How does a small helical protein hold on to a surface made mostly of loops? The site on this target, an intradiol ring-cleavage dioxygenase domain-containing protein from Rhodocyclales, mixes exposed backbone with prolines, aromatic rings and arginines. A binder has to cover the nonpolar patches while leaving the polar groups with partners or access to water. Nothing here is measured: the structures are predictions, and every statement about binding is inferred from them.

Target sequence: MTDRRTLLAAGAGLLLGGLPARALARSAALNCGPTGSATAGPFYVANSPSTMEINLLRAAGTPLRVSGRVLGGRNGDSALAGARIELWHADAEGRYHPEDNGDISAYRPDEINLRGQVVADAEGRFAFTSIVPGHYGNRRRHLHWRLVADGHRALVTQTYWLDERGGSMERSDPVDRNPEDCRWLDFRRADGGVTGEVVFVLRPLA

Starting binder, a 69-residue minibinder: DDDDEELERFLKQMVNNAIQFIKNSPYSTKSMQKLANKYKDAIDESGYDELLKIYDELEAAIDEIVAKQ

A model of the two together, with the target as the first chain:
């Protein structure tokens, strides 16, 4: 953690060697191996709305933008155009909408919030806008993801707030106790809310 | 102590939610259904460490189910 922030500060010195420290930190994140899996949990709802803005019911909370890329291929560096990305998470009070599972068709529109899906562009890029999740019980703050792309194994995983790493919420959370570095996202203040970036690397089908 | 009891109660809730997911999914196998039923009967008598092992196994089943969708 300090090394990445120190590298960002030392990145001004690294301009003589090429990329600024922030770009080097992003390059290191892009060198992640295949993304590790984590439970979907009990609140996955299939066929969530096709929209990047998933605060459908305008729940109160800190604005969130999360963007990223989906990569794959044999070396984990090929953009996966057309990958389908599903995101769901708890509201600012730690409650899911719904706190149930199944298919979207079983629910009225006023029961669905903070879940949706998008399709990655030609460079494997995607984005969502939402609100920052609260803590569901003793769970650290997290986002749930499901990713599907032709020729690749489906991925179900979770990503976390880097500023909670090593803290009390991580220690109390019984789920996914040793996630790899690339699933800890550095959410930073921007435009009255926070923004973060993620890189997912899917495993090709054998 | 109170922190340990809170964590155990939360884990029991997570286990029960996982069981309901598996029992309600059309993608669960007969083996997964039997596992969910077995563990539903065990929740109240299980301590924290046993509940963690139960949840880990149920979690694997859930992830297999969701991956198929």

The binder meets the target mainly through helices 1 and 3. From helix 1, F10 lies against the target's Y136 to R139 loop, M14 against P174 and V175, and N17 and F21 against P42. Helix 3 and the binder's tail follow the target's T39 to Y44 stretch. Every substitution is in the binder, and each variant is compared with the current lead, initially the starting design.

## Variant 1: E59D

What happens when E59D shortens an acidic side chain in helix 3? Computed binding goes down. The binder's E59 rests against the target's T39, but the aspartate variant cannot be placed on the target with confidence. Its contacts are therefore unknown and the cause is uncertain. The starting design remains the current lead.

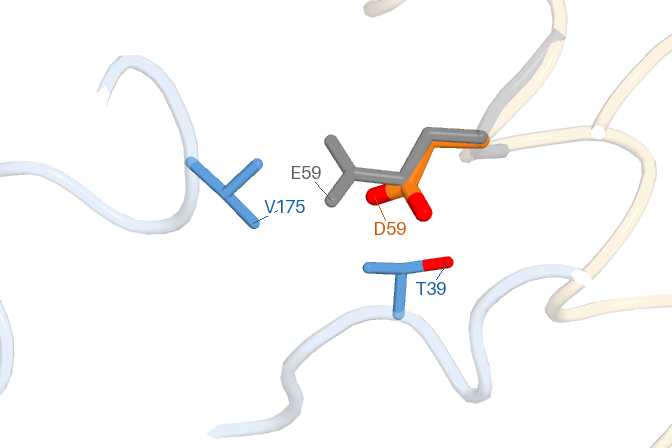
E59D overlaid on the earlier design's pose near target T39 and V175, with the old side chain gray, the new one orange and target residues blue. Each close-up shows one of several predicted models, with close polar atoms joined by dashes; the text counts only contacts that most of the models share.

## Variant 2: D63G

How does the design respond to D63G, which removes a side chain one turn farther along? Computed binding stays about level. The binder's D63 packs against the target's T39 and hydrogen-bonds to it and to the backbone of A40, whereas glycine keeps no consistent contact. The binder's E59 picks up a hydrogen bond to T39, which may offset the loss. The substitution is not kept.

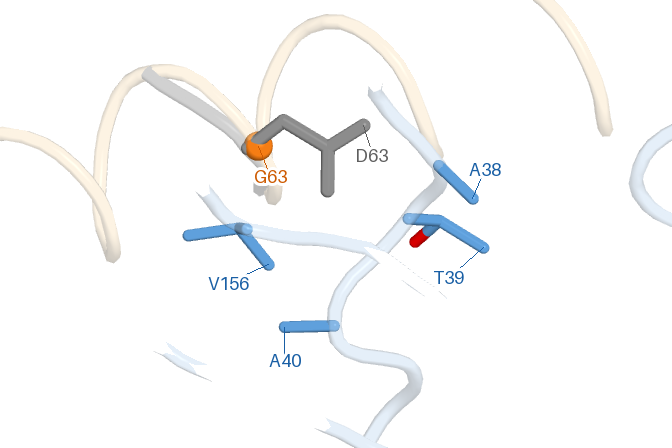
D63G beside target A38, T39, A40 and V156.

## Variant 3: E6K and Q69Y

What comes of pairing E6K in helix 1 with Q69Y at the C-terminus? The modelled interface improves. Binder position 6 only grazes the target's N138 with either charge. At position 69, glutamine lies against the target's Y44, while tyrosine covers both Y44 and A46. A broad ring plausibly suits this patch, although this variant cannot separate the two substitutions. Both enter the current lead.

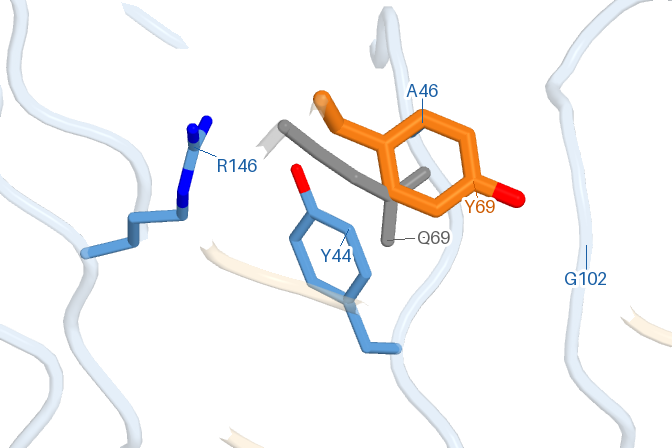
Q69Y with target Y44, A46, G102 and R146.

## Variant 4: A18G

What does A18G, the loss of a methyl group in helix 1, do? It is computed to be unfavorable. Alanine and glycine both merely brush the target's P42, but elsewhere the binder's F21 loses its packing on P42, and I62 loses the target's G41. Glycine makes helices more flexible, so alanine may be steadying the residues that do make contact. A18 stays.

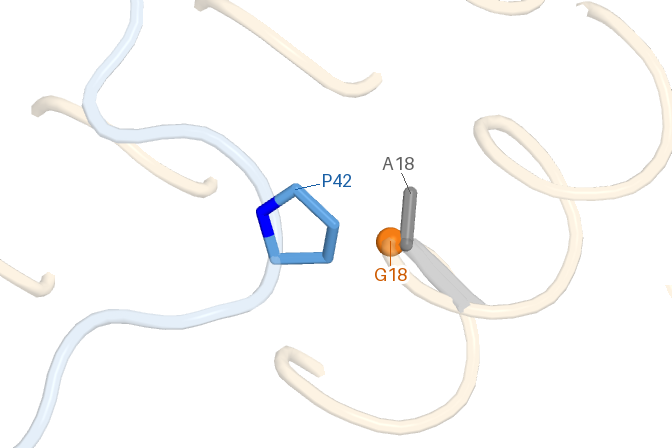
A18G next to target P42.

## Variant 5: E59M

How does E59M, which puts an uncharged, flexible side chain in helix 3, fare? Computed binding falls sharply. Where the binder's glutamate leans on the target's T39, the methionine variant yields no reliable arrangement of the complex, so no particular contact can be blamed. The current lead keeps E59.

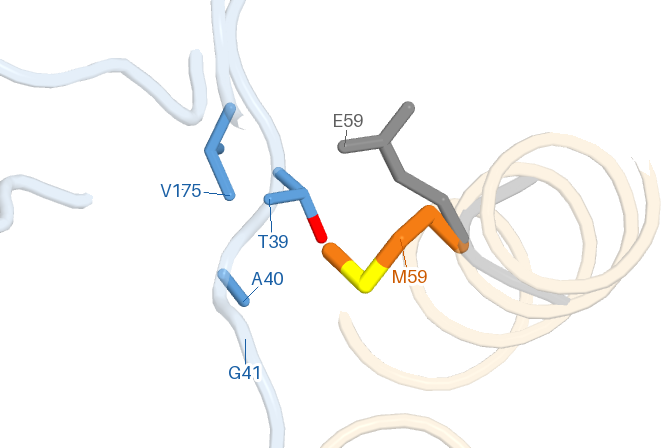
E59M overlaid on the earlier design's pose, with target T39, A40, G41 and V175.

## Variant 6: Y69L

What follows when Y69L trades the terminal ring for a branched hydrocarbon? The modelled interface deteriorates. Leucine still packs against the target's Y44 but gives up the contact that tyrosine makes with A46. This suggests that reach and shape matter here as well as nonpolar character. Tyrosine is retained.

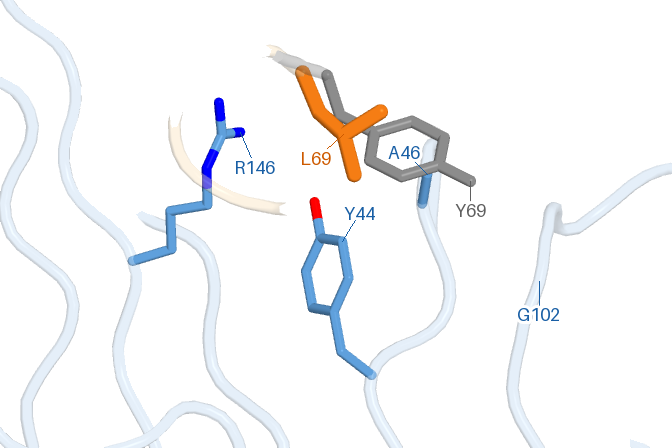
Y69L among target Y44, A46, G102 and R146.

## Variant 7: E59D

What does E59D do in a binder that now carries K6 and Y69? Computed binding drops again. This time the contacts can be read: aspartate packs on the target's T39, as glutamate does, and adds a hydrogen bond to it. The contacts do not explain the decline, but they show that an extra hydrogen bond is no guarantee of a gain. The current lead is unchanged.

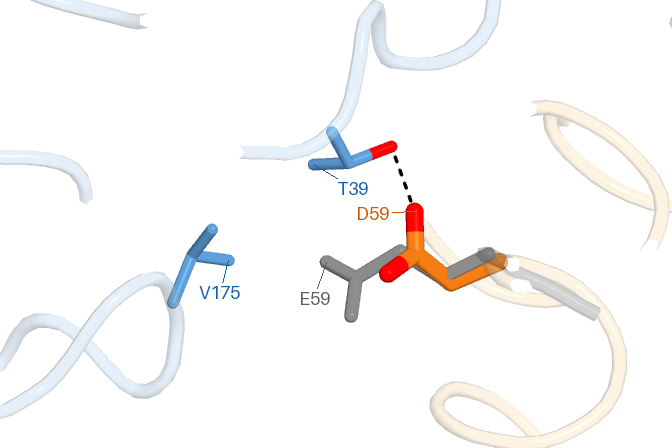
E59D beside target T39 and V175.

## Variant 8: E59G

And what if E59G removes that side chain altogether? Computed binding goes up. Glutamate's packing against the target's T39 shrinks to a glancing touch. Since aspartate and methionine both do worse than glutamate, there is no simple trend with length or charge. One reading is that any side chain is awkward here, to differing degrees, and that glycine lets helix 3 settle against the loop. G59 is carried forward.

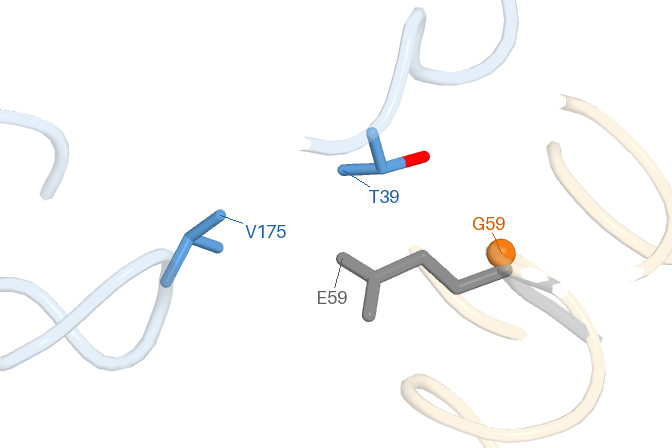
E59G with target T39 and V175.

## Variant 9: F10Y and F21L

How do F10Y and F21L, both in helix 1, work out together? The pair is computed to be unfavorable. The binder's F10 spans the target's Y136, G137, N138 and R139, while tyrosine holds only Y136 and G137. At binder position 21, leucine keeps the target's N101 but loses P42, and the binder's I62 also comes off G41.

There are gains: the binder's Q13 hydrogen-bonds to the target's E99 and packs on Y136, and the backbone of binder N17 bonds to N101. These apparently fail to repay the lost packing, though neither substitution can be blamed alone. Both phenylalanines stay.

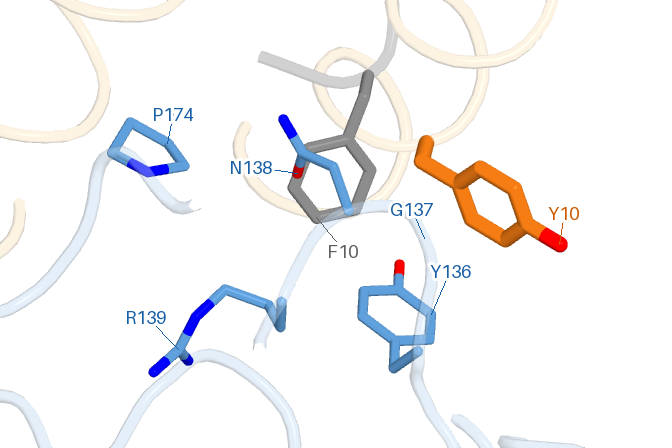
F10Y against target Y136, G137, N138, R139 and P174.

## Variant 10: Y69S

What is the effect of Y69S, which ends the binder with a small polar residue? Computed binding goes down steeply. Tyrosine's packing on the target's Y44 and A46 disappears, leaving a backbone hydrogen bond to R146. Such a bond at a mobile chain end is probably poor compensation for uncovering the patch. The current lead keeps Y69.

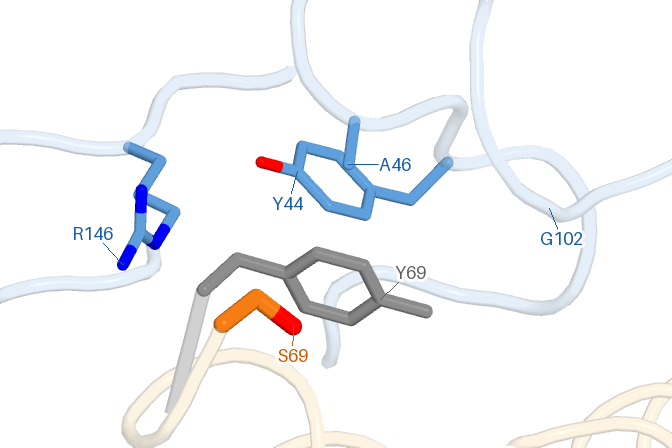
Y69S near target Y44, A46, G102 and R146.

## Variant 11: L52E

What happens when L52E brings a negative charge into helix 3? The substitution is computed to be favorable. Leucine packs on the target's P174, whereas glutamate lies along R177 and forms a salt bridge with it. The binder's L11 now covers P174, its Y48 hydrogen-bonds to R177, and the backbone of its G59 bonds to the target's T39. The likely advantage is that the arginine gains partners while the proline stays covered. E52 joins the current lead.

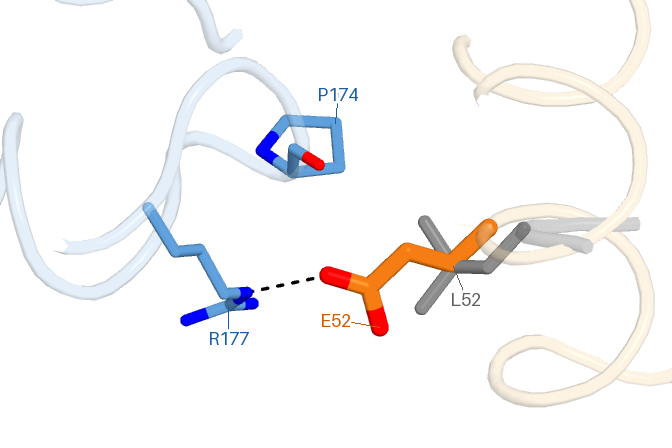
L52E with target P174 and R177.

## Variant 12: N17A

How does N17A, which trims an amide from helix 1, turn out? The modelled interface improves. Asparagine packs on the target's P42 and F43 and hydrogen-bonds to Y136; alanine keeps the packing without the bond. Alanine favors a helix and has no polar side chain to strip of water, which may be worth more beside these nonpolar rings than the bond is. A17 is adopted.

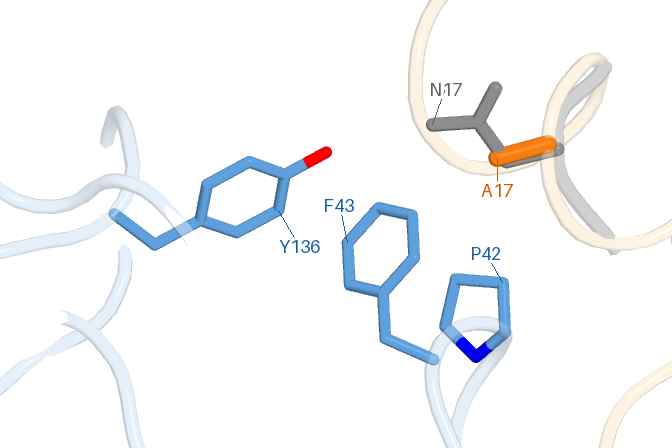
N17A beside target P42, F43 and Y136.

## Variant 13: Y69Q

What does Y69Q, a return to the original terminal residue, do? Computed binding declines by a wide margin. Glutamine touches the target's A46 but loses Y44, and the binder's A17 loses its contact with the target's F43. Because K6 is still present, this variant isolates the value of the tyrosine and suggests that it contributes to the gain in variant 3. Y69 remains.

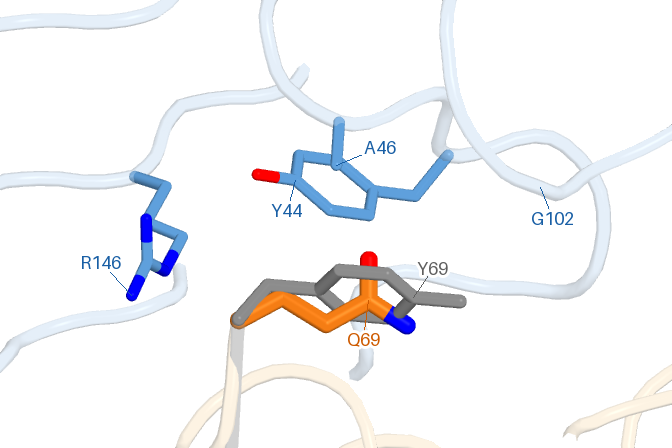
Y69Q with target Y44, A46, G102 and R146.

## Variant 14: Y69E

How does an acid fare at the same position, in Y69E? It is computed to be strongly unfavorable. In place of tyrosine's packing, glutamate only skims the target's Y44, A46 and R146, and forms no salt bridge with that arginine. Like leucine, serine and glutamine, it seems unable to cover the surface that the ring does. The substitution is dropped.

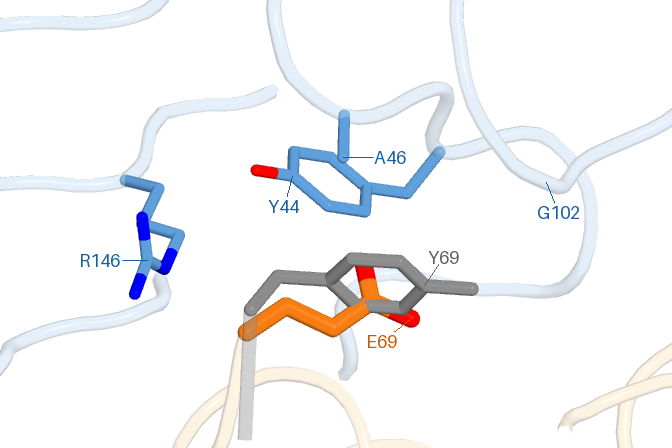
Y69E near target Y44, A46, G102 and R146.

## Variant 15: F10W

What results when F10W enlarges an aromatic ring in helix 1? The modelled interface deteriorates markedly. Tryptophan retains phenylalanine's contacts with the target's Y136 to R139 loop and also reaches P174. The binder's E52 gains packing on P174 too, and its V66 on the target's A40. These added contacts do not account for the result, though the larger ring may fit the loop poorly. The current lead keeps F10.

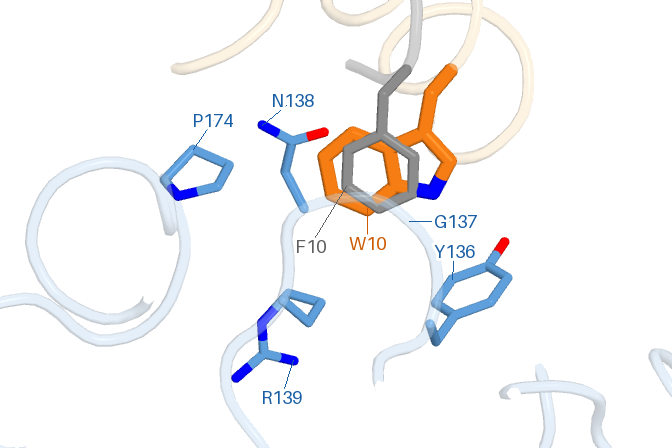
F10W against target Y136, G137, N138, R139 and P174.

## Variant 16: D63N

What changes when D63N turns an acid in helix 3 into an amide? Computed binding rises. Aspartate hydrogen-bonds to the target's T39 and the backbone of A40. Asparagine bonds to the backbone of both A38 and A40, keeps the packing on T39 and adds V156. The binder's V66 also packs on the target's R146, and its E52 on R177.

An amide can donate as well as accept hydrogen bonds and is easier to bury than a charge. That fits the level result with glycine, if aspartate's bonds only just repay the cost of burying it. N63 is kept.

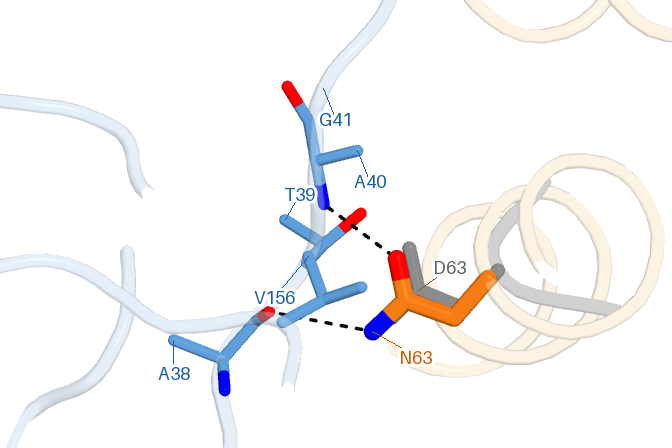
D63N with target A38, T39, A40, G41 and V156.

## What the predictions favor

Variant 16 is the best design overall. It carries E6K, N17A, L52E, E59G, D63N and Q69Y, its interface is modelled with confidence, and its computed binding is far above that of the starting design.

Final sequence: DDDDEKLERFLKQMVNAAIQFIKNSPYSTKSMQKLANKYKDAIDESGYDELEKIYDELGAAINEIVAKY

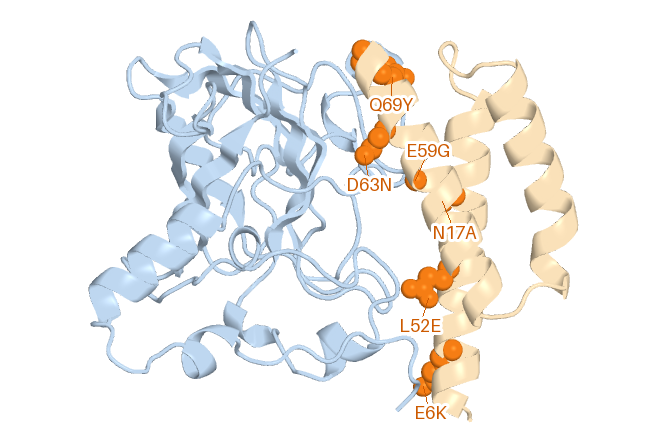
The whole final complex, with the target pale blue, the binder pale orange and the side chains that differ from the start as orange spheres.

On binder helix 1, the predictions favor phenylalanine at position 10 against the target's Y136 to R139 loop, and alanines at 17 and 18 near P42. F21 covers the target's P42 and N101, though it is never varied alone. The binder's L7, L11, M14, Y55, I62 and V66 add packing and Q13 bonds to the target's Y136, but alternatives there are untested. K6 has no demonstrated benefit of its own.

On helix 3 and the tail, the modelled target prefers an acid at 52 to pair with R177, glycine at 59 beside T39, and a neutral amide at 63 for the backbone of A38 and A40. At 69 it favors tyrosine, whose ring spans Y44 and A46.

The predictions argue against tryptophan at 10, the combination of Y10 and L21, glycine at 18, and aspartate or methionine at 59. At 69, leucine is computed to be a poorer choice than tyrosine, and serine, glutamine and glutamate far poorer.